An arginine on one of the target's helices stands out at this site, a long, positively charged side chain with a glutamate on one side and nonpolar residues on the other. The target is a LysR family transcriptional regulator from Gammaproteobacteria, possibly just one domain of it, and the binder is a 121-residue nanobody. All structures and binding effects here are inferred by computation, not observed in experiments.

Target sequence: MDIHTLSVFIEVARSGSFSRAAENLYLTQPAVSKRIAALESELSAPLFNRIGRNISLTEAGEILLPKALQMIADADEMQRAVTVSQTISAASC

Starting nanobody: QVQLVESGGGSVQAGGSLRLSCAASGVTSTFIAEGWFRQAPGKQREFVAAIFTDSGSTYYADSVKGRFTITRDNAKNTMYLQMDSLKPEDTAVYYCNALGRSTGIGLYFYWGQGTQVTVSS

Backbone model:
């Protein structure tokens, strides 16, 4: 499980479509499907209901979404903290 | 150049209510979700609520479900967090945020400056 896979999960949840998520992320639809399948395998639970053309979150998916947002926010904060530190160090030189 | 500005924080007794506002300016057309995080002293910033810009679907942390409601006014480009039945545990700095797409593979957060909410027993 990595940040890129969680970003794919969020985009599928938002758009309700594997194809639209792929377009918005500049990936192929098979690549999106493969990342989601790998995530579902890792968690041993389906994350989406695929009834016809309607894609919606399962109960497991609804549990994951807030946690995925938390993890992406933490990763963003870590990256920003490192970037600010490097800028301060460069100015000291 | 995106800016998010929170308002509506303050002090209230337990059981009371507050409504936070988050006004967005700049290029907001790329936002996919808006939301709130909070940070209590000595704790990590934690997720509170989110709303997807397309569907209007909402999601809440378990600790606030049934008490907090996130809404959006598209005409004013403003998001709100209605906080009811407030508890001392809700005391924190509340940050509004927006999640947008970057040009790379991934999602990018914009953050406000934060507004203090204090709930006294």
């Amino acid at each position: 499980m990595d940040i890129h896979t969680l970003s794919v999960f969020i985009e599928v949840a938002r758009s309700g479509s594997f194809s639209r998520a792929a377009e918005n992320l500049y990936l192929t639809q098979p690549a999106v499907s493969k990342r989601i399948a790998a995530l579902e395998s890792e968690l041993s639970a389906p994350l989406f209901n695929r009834i016809g053309r309607n894609i919606s979150l399962t109960e497991a998916g609804e549990i994951l979404l807030p946690k995925a947002l938390q993890m992406i926010a933490d990763a963003d904060e870590m990256q920003r903290a490192v970037t600010v530190s490097q800028t301060i160090s460069a100015a000291s030189c | 150049q995106v800016q998010l500005v929170e308002s509506g924080g303050g002090s209230v007794q337990a059981g009371g209510s507050l409504r936070l506002s988050c006004a967005a300016s700049g290029v907001t057309s790329t936002f996919i979700a808006e939301g709130w995080f909070r940070q209590a002293p000595g704790k990590q910033r934690e997720f509170v609520a989110a709303i997807f810009t397309d569907s209007g679907s909402t999601y809440y942390a378990d600790s606030v479900k049934g008490r907090f409601t996130i809404t959006r006014d598209n005409a004013k480009n403003t998001m709100y967090l209605q906080m009811d039945s407030l508890k001392p545990e809700d005391t924190a700095v509340y940050y509004c945020n927006a999640l947008g797409r970057s040009t790379g593979i991934g999602l990018y957060f914009y953050w406000g400056q934060g507004t203090q909410v204090t709930v006294s027993s």

Numbering runs sequentially along each chain, not by an antibody scheme, and substitutions always refer to the binder. That arginine, the target's Arg14, meets the binder's Ile32 in CDR1, Phe52 and Asp54 in CDR2, and Arg101 in CDR3. The binder's framework residues Phe37, Arg45, Phe47 and Trp111, together with CDR3's Phe109, lie along the target's helical stretch from Pro66 to Arg80. Each mutant is built on the running best and compared with it.

## Mutant 1: F31V

The predicted effect of F31V on binding is positive. Neither phenylalanine nor valine at this CDR1 position keeps a steady contact with the target. The binder's Ile105 newly packs against target Leu27, so the benefit may be indirect. F31V is carried forward.

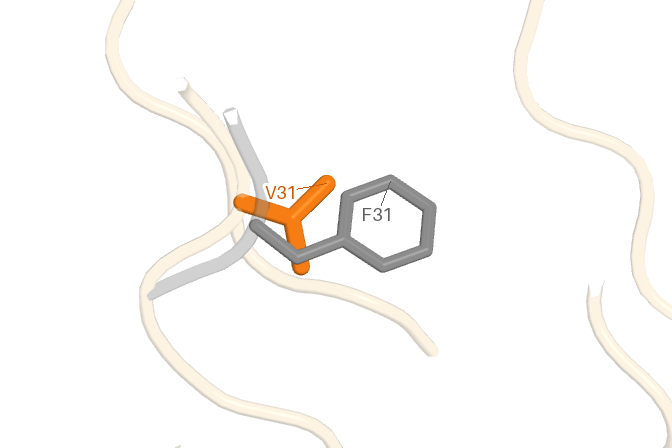
F31V, with no target residue near enough to draw; in the close-ups, old side chains are gray, new ones orange and target residues blue. The close-ups each come from a single predicted structure, whose polar contacts are dashed; the description keeps to bonds found in a majority of the models.

## Mutant 2: I32S/F52S/R101K

I32S/F52S/R101K is likely a large setback. Ile32 packs against target Arg14, Phe52 against Ala13, Arg14 and Leu65, and Arg101 pairs with Glu11; the mutant has no reliable pose. Lysine keeps the charge, but the serines strip away nonpolar surface around Arg14, a plausible cause that is not tested separately.

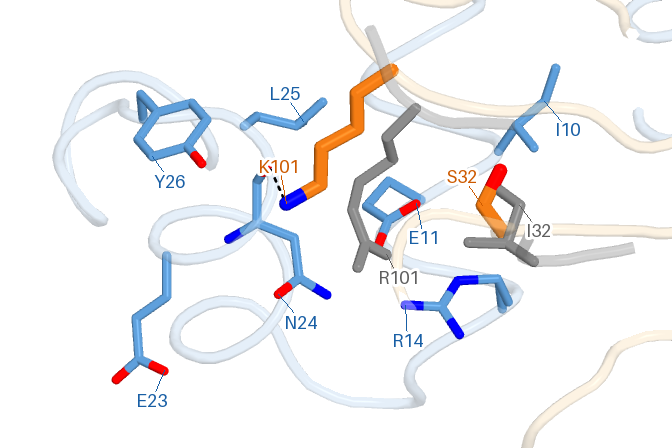
R101K and I32S near target Glu11, Arg14 and Asn24.

## Mutant 3: F52K/G104R

Consider F52K/G104R. Relative to the running best, predicted affinity is sharply lowered. The model cannot place this binder with confidence. Lys52 would bring a positive charge to a nonpolar patch beside target Arg14, while Arg104 adds bulk where a CDR3 glycine only grazes target Leu25 and Tyr26. Either could be responsible.

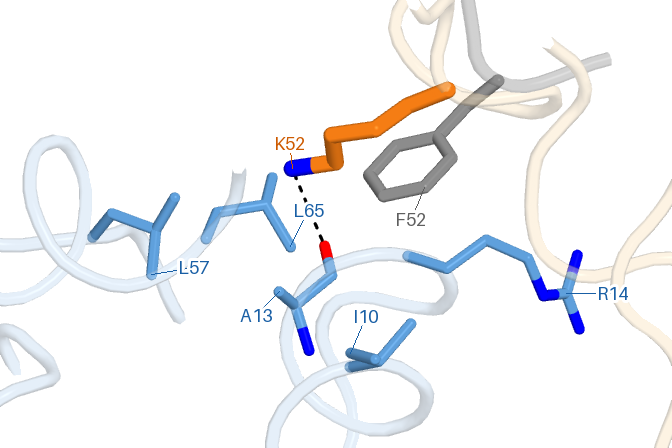
F52K beside target Ala13, Arg14 and Leu65.

## Mutant 4: R101E

The computed effect of R101E on binding is neutral. Arg101 forms a salt bridge with target Glu11 but sits near the like charge of Arg14. Glu101 reverses this, pairing with Arg14 and lying close to Glu11, while still touching Asn24. One attraction and repulsion appear to be traded for another, and the running best keeps Arg101.

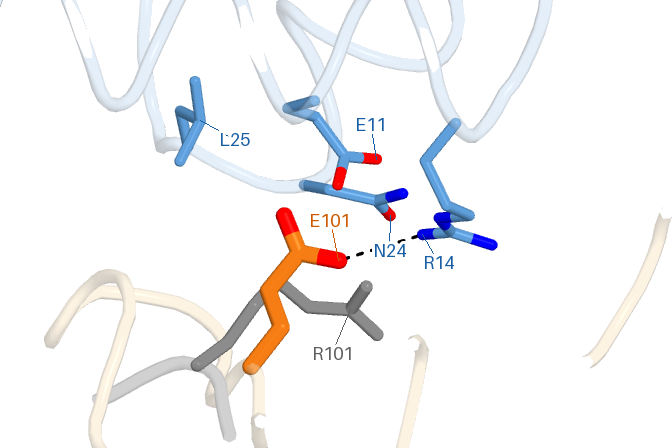
R101E with target Glu11, Arg14, Asn24 and Leu25.

## Mutant 5: Y59F/F109R

Y59F/F109R is predicted to be a major setback. In the running best, CDR2's Tyr59 rests on target Leu57 and Leu65, and Phe109 on Ile72 and Ala73. The mutant loses a hydroxyl at the first patch and gains a charge at the second. No dependable pose emerges, so the cause stays unresolved.

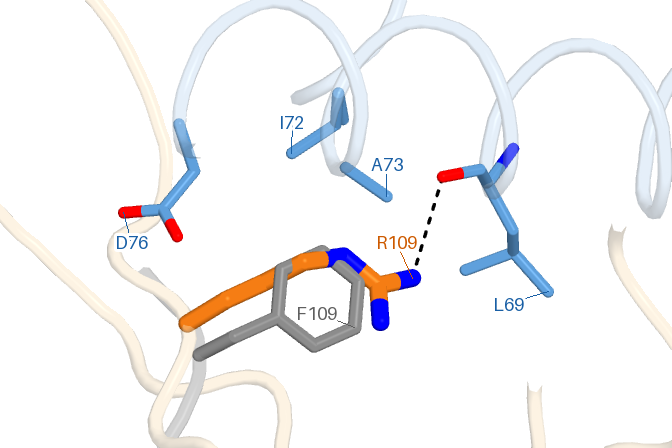
F109R near target Leu69, Ile72, Ala73 and Asp76.

## Mutant 6: D54E/Y59H/G104W

Consider D54E/Y59H/G104W. Its modelled affinity is lower than that of the running best. Glu54 keeps the salt bridge to target Arg14 and also reaches Arg20. His59 hydrogen-bonds to target Glu62 and retains Leu65 but leaves Leu57, and Trp104 finds no steady partner. The binder's Ile105 also loses target Leu27. The added polar contacts may not repay the lost packing.

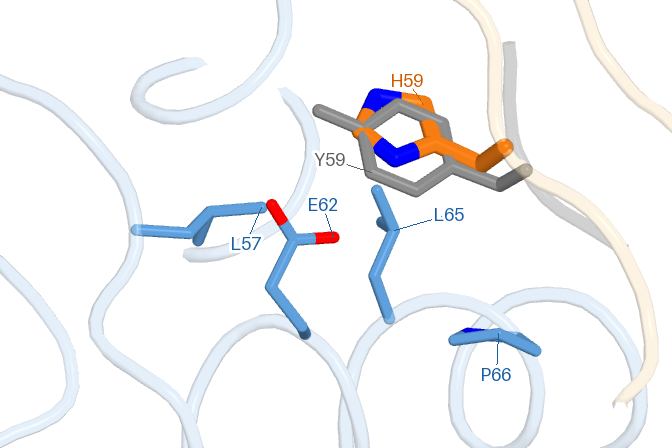
Y59H among target Leu57, Glu62, Leu65 and Pro66.

## Mutant 7: I32D

The expected effect of I32D on binding is negative. Like the isoleucine, Asp32 packs against target Arg14, and it adds a salt bridge there. However, it also lies near target Glu11, whose salt bridge with the binder's Arg101 disappears. A carboxylate here seems to disturb more than it contributes.

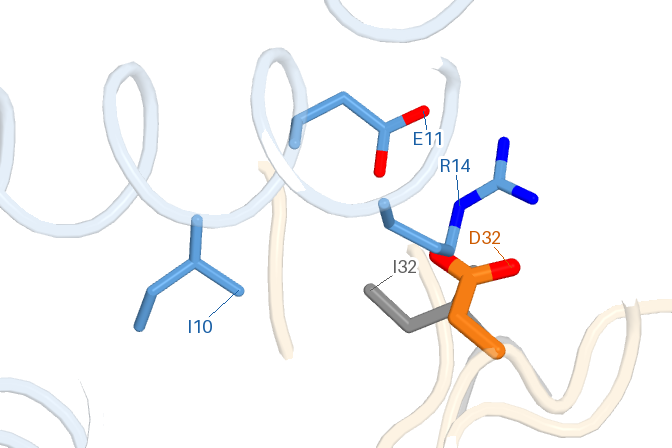
I32D beside target Ile10, Glu11 and Arg14.

## Mutant 8: I32L

I32L is likely a wash. Leucine packs against target Arg14 as isoleucine does, although the binder's Ile105 loses touch with target Leu27. Either nonpolar isomer appears able to cover the arginine without upsetting the nearby charges. Ile32 stays.

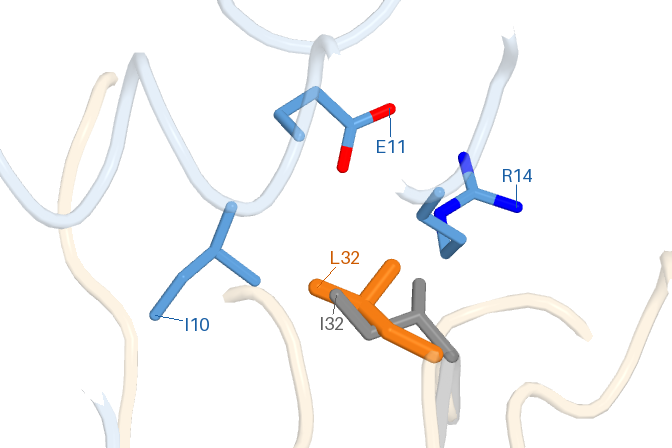
I32L beside target Ile10, Glu11 and Arg14.

## Mutant 9: L99R/I105V

Consider L99R/I105V. Predicted affinity falls far below that of the running best. In CDR3, Leu99 lightly brushes target Ile10 and Leu69, and Ile105 packs against Leu27; the mutant yields no trustworthy pose. Placing arginine's charge among nonpolar residues looks more disruptive than shortening isoleucine, though the pair does not separate them.

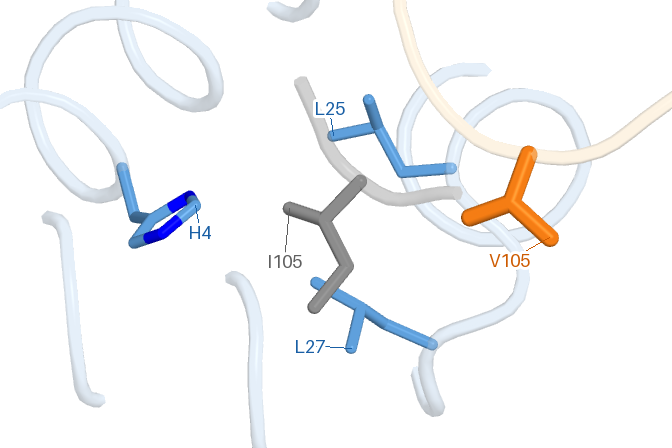
I105V laid onto the earlier design's pose, near target His4, Leu25 and Leu27.

## Mutant 10: F52Y/F109L

The modelled effect of F52Y/F109L on binding is strongly negative. Tyr52 adds a hydroxyl to the ring that meets target Ala13, Arg14 and Leu65, while Leu109 replaces the ring on Ile72 and Ala73. Both changes look mild, yet the pose becomes uncertain. One possibility is that the patch around position 52 has no room for a hydroxyl.

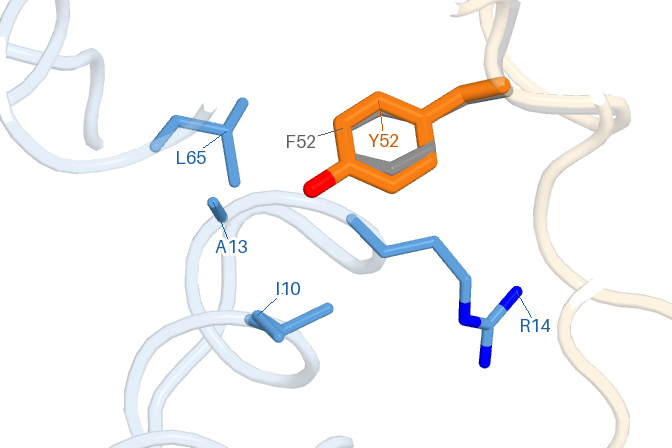
F52Y with target Ile10, Ala13, Arg14 and Leu65.

## Mutant 11: D54S/G106L/F109R

D54S/G106L/F109R is likely a setback. Ser54 gives up the salt bridge and only skims target Arg14, and Leu106 gains just a glancing contact with target His4. Arg109 still packs against target Ile72 and Ala73, so arginine here does not always abolish the pose. The lost charge pair may explain the decline, despite a new one between the binder's Arg45 and target Glu77.

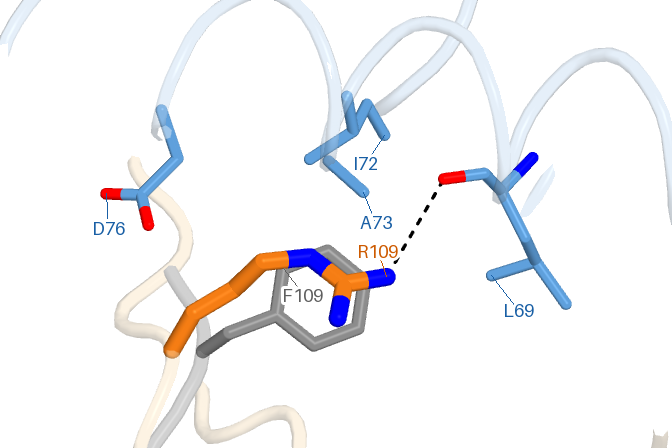
F109R with target Leu69, Ile72, Ala73 and Asp76.

## Mutant 12: R101N/I105V

Consider R101N/I105V. Predicted affinity is neither raised nor lowered appreciably. Asn101 gives up both the attraction to target Glu11 and the repulsion from Arg14, and hydrogen-bonds to the backbone of Asn24. Val105 loses target Leu27. The running best is unchanged, but valine's tolerance here casts more suspicion on L99R in mutant 9.

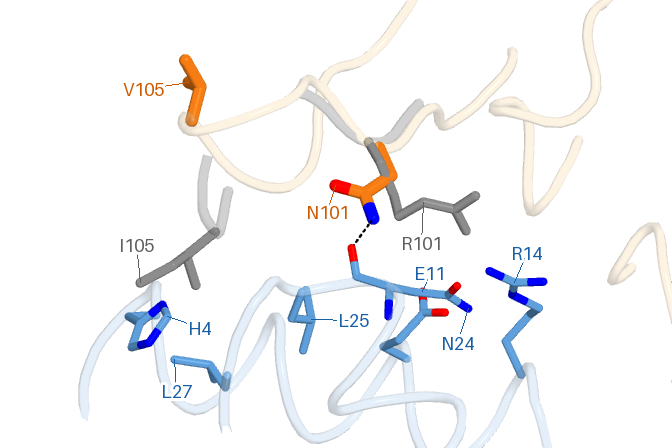
R101N and I105V near target Glu11, Arg14, Asn24 and Leu27.

## Mutant 13: D54Y/I105P/L107M

The predicted effect of D54Y/I105P/L107M on binding is strongly negative. Tyr54 exchanges the salt bridge with target Arg14 for packing on Ser15. Pro105 leaves target Leu27 and just grazes His4, while Met107 keeps Ser7 but moves from Ile72 to Ile10. Both the missing charge pair and a proline constraining CDR3 could contribute.

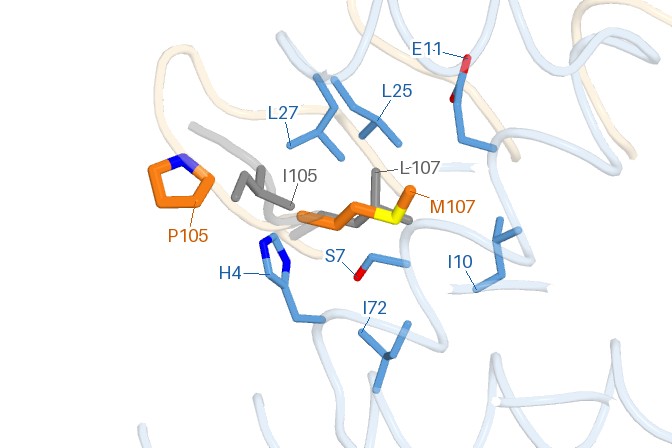
L107M and I105P near target His4, Ser7, Ile10, Leu27 and Ile72.

## Mutant 14: F52Y/R101S

F52Y/R101S is expected to be a severe setback. With no credible pose, the fate of Phe52's packing and Arg101's salt bridge to target Glu11 cannot be read. Position 101 has tolerated glutamate and asparagine, whereas both mutants carrying Tyr52 fare very poorly. This implicates the hydroxyl without isolating it.

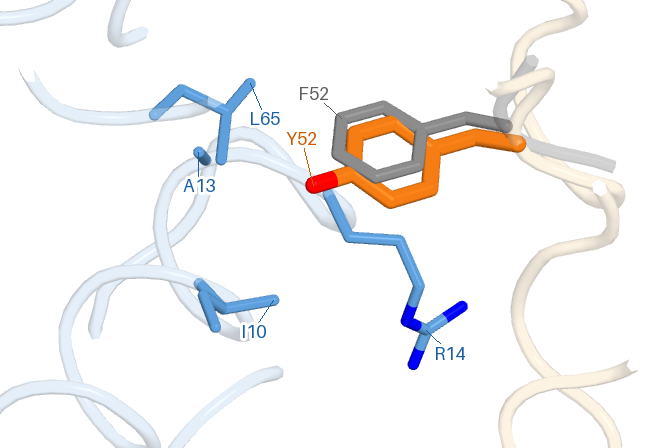
F52Y against target Ile10, Ala13, Arg14 and Leu65.

## Mutant 15: Y59V/R101Y

Consider Y59V/R101Y. Computed affinity stays about level with the running best. Val59 keeps target Leu65 and trades Leu57 for Pro66. Tyr101 drops the charged interactions and packs against target Asn24 and Leu25. Alternative packing seems to suffice at both positions, unless a gain masks a loss. Neither substitution is kept.

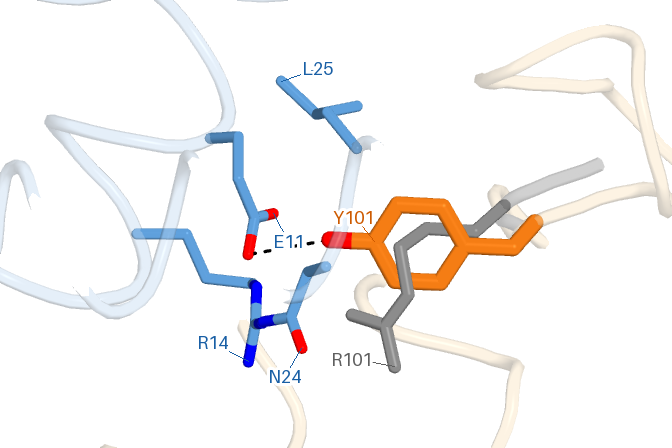
R101Y near target Glu11, Arg14, Asn24 and Leu25.

## Mutant 16: F52I/F109Y

The computed effect of F52I/F109Y on binding is positive. Ile52 loses target Ala13 but keeps nonpolar contact with Arg14 and Leu65. Tyr109 retains target Ile72 and Ala73 and hydrogen-bonds to the backbone of Leu69. It also packs on Asp76 and bonds through its own backbone to Arg80, as Phe109 does in the starting design.

The binder's Arg101 shifts away from target Arg14 and Asn24 to hydrogen-bond with Ser7. The gain could come from either substitution or from this rearrangement, and both substitutions are carried forward.

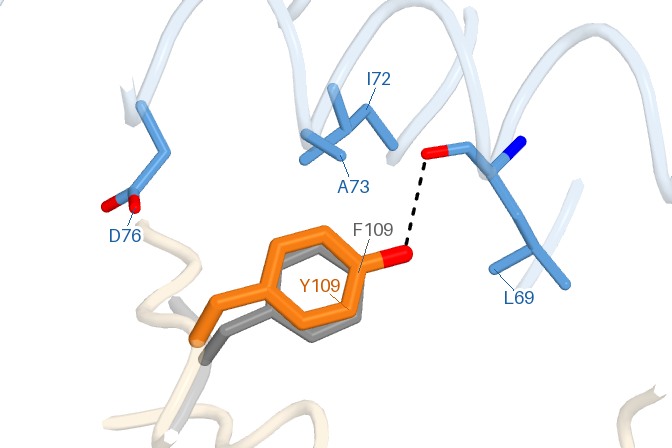
F109Y with target Leu69, Ile72, Ala73 and Asp76.

## Mutant 17: S102R/G104P

S102R/G104P is likely a setback. CDR3 position 102 makes no steady contact before or after, and Pro104 loses the glycine's faint contact with target Asn24, Leu25 and Tyr26. The binder's Arg101 and Ile105 both lose their hydrogen bonds to target Ser7. This suggests a reshaped loop, perhaps because proline cannot adopt glycine's backbone angles.

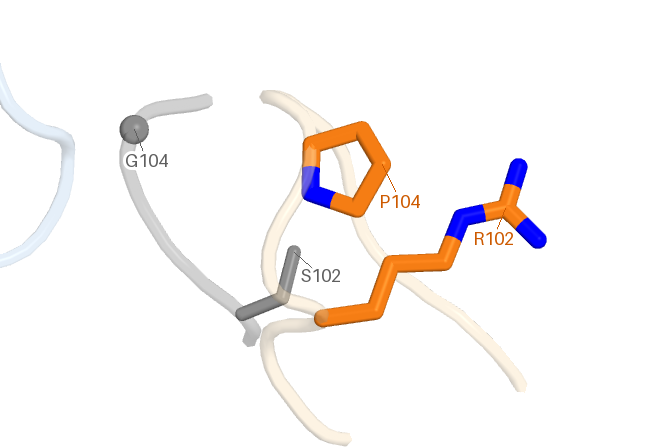
G104P and S102R, with the old binder laid onto the new pose and no target residue near enough to draw.

## Mutant 18: I52F/G106K/Y109L

Consider I52F/G106K/Y109L. Relative to the running best, predicted affinity is raised. The restored Phe52 covers target Ile10 and Ala13 as well as Arg14 and Leu65. Leu109 loses the hydrogen bond to target Leu69 but keeps Ile72, Ala73, Asp76 and the backbone bond to Arg80. Lys106, like the glycine before it, has no steady partner, while the binder's Ile105 gains target Val8.

Broader nonpolar packing may account for the gain, and all three substitutions are carried forward. Leucine's acceptability at 109 further implicates Tyr52 in mutant 10.

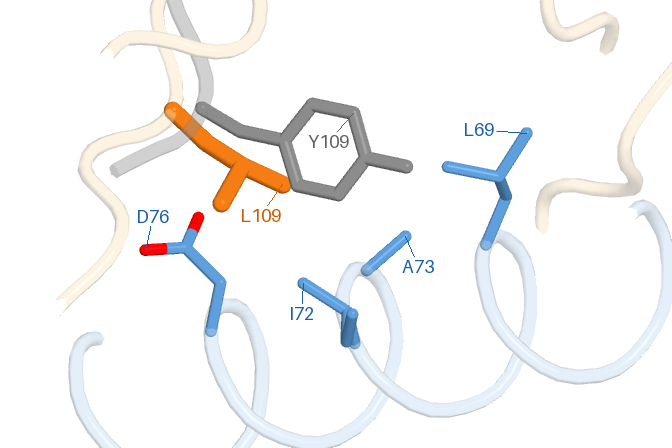
Y109L with target Leu69, Ile72, Ala73 and Asp76.

## Mutant 19: Y59D

The predicted effect of Y59D on binding is strongly negative. Asp59 abandons target Leu57 and Leu65 and touches only Pro66, and the binder's Phe52 loses target Ala13. A short, charged side chain probably suits this leucine patch poorly, especially with target Glu62 nearby.

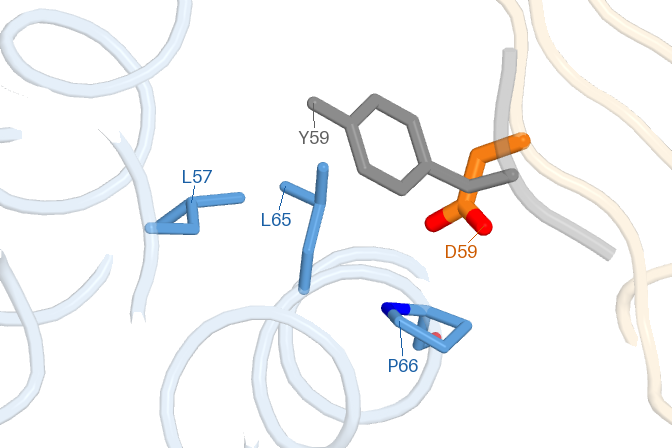
Y59D near target Leu57, Leu65 and Pro66.

## What the target wants

The best design is mutant 18, which differs from the start by F31V/G106K/F109L. It has a confidently modelled interface and is predicted to bind far better than the starting nanobody.

Final sequence: QVQLVESGGGSVQAGGSLRLSCAASGVTSTVIAEGWFRQAPGKQREFVAAIFTDSGSTYYADSVKGRFTITRDNAKNTMYLQMDSLKPEDTAVYYCNALGRSTGIKLYLYWGQGTQVTVSS

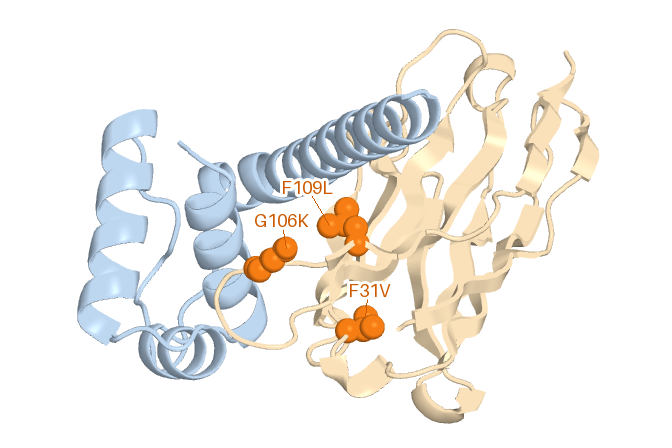
The final complex, with the target pale blue, the binder pale orange and side chains that differ from the start as orange spheres.

Around target Arg14, the predictions favor nonpolar cover with an acidic partner alongside: isoleucine or leucine at binder position 32, phenylalanine or isoleucine at 52, and aspartate at 54. Position 59 appears to need packing against target Leu65, supplied by tyrosine or, in one pairing, valine. The poor result of the mutant carrying Phe59 remains unexplained.

Along the target's Pro66 to Arg80 stretch, the binder's Phe37, Arg45, Phe47 and Trp111 provide packing and hydrogen bonds, though none is varied here. Position 109 covers target Ile72 and Ala73 with leucine, phenylalanine or tyrosine. Position 101 accepts varied chemistry, with the final arginine engaging target Ser7 and Glu11, while nonpolar Ile105 and Leu107 lie against the target's first helix. Val31 is favored despite making no steady contact.

The predictions most clearly disfavor aspartate at binder positions 32 and 59. On the weaker evidence of combined substitutions, they also argue against serine, lysine or tyrosine at 52, losing the acid at 54, arginine at 99 or 109, replacing Gly104, and proline at 105.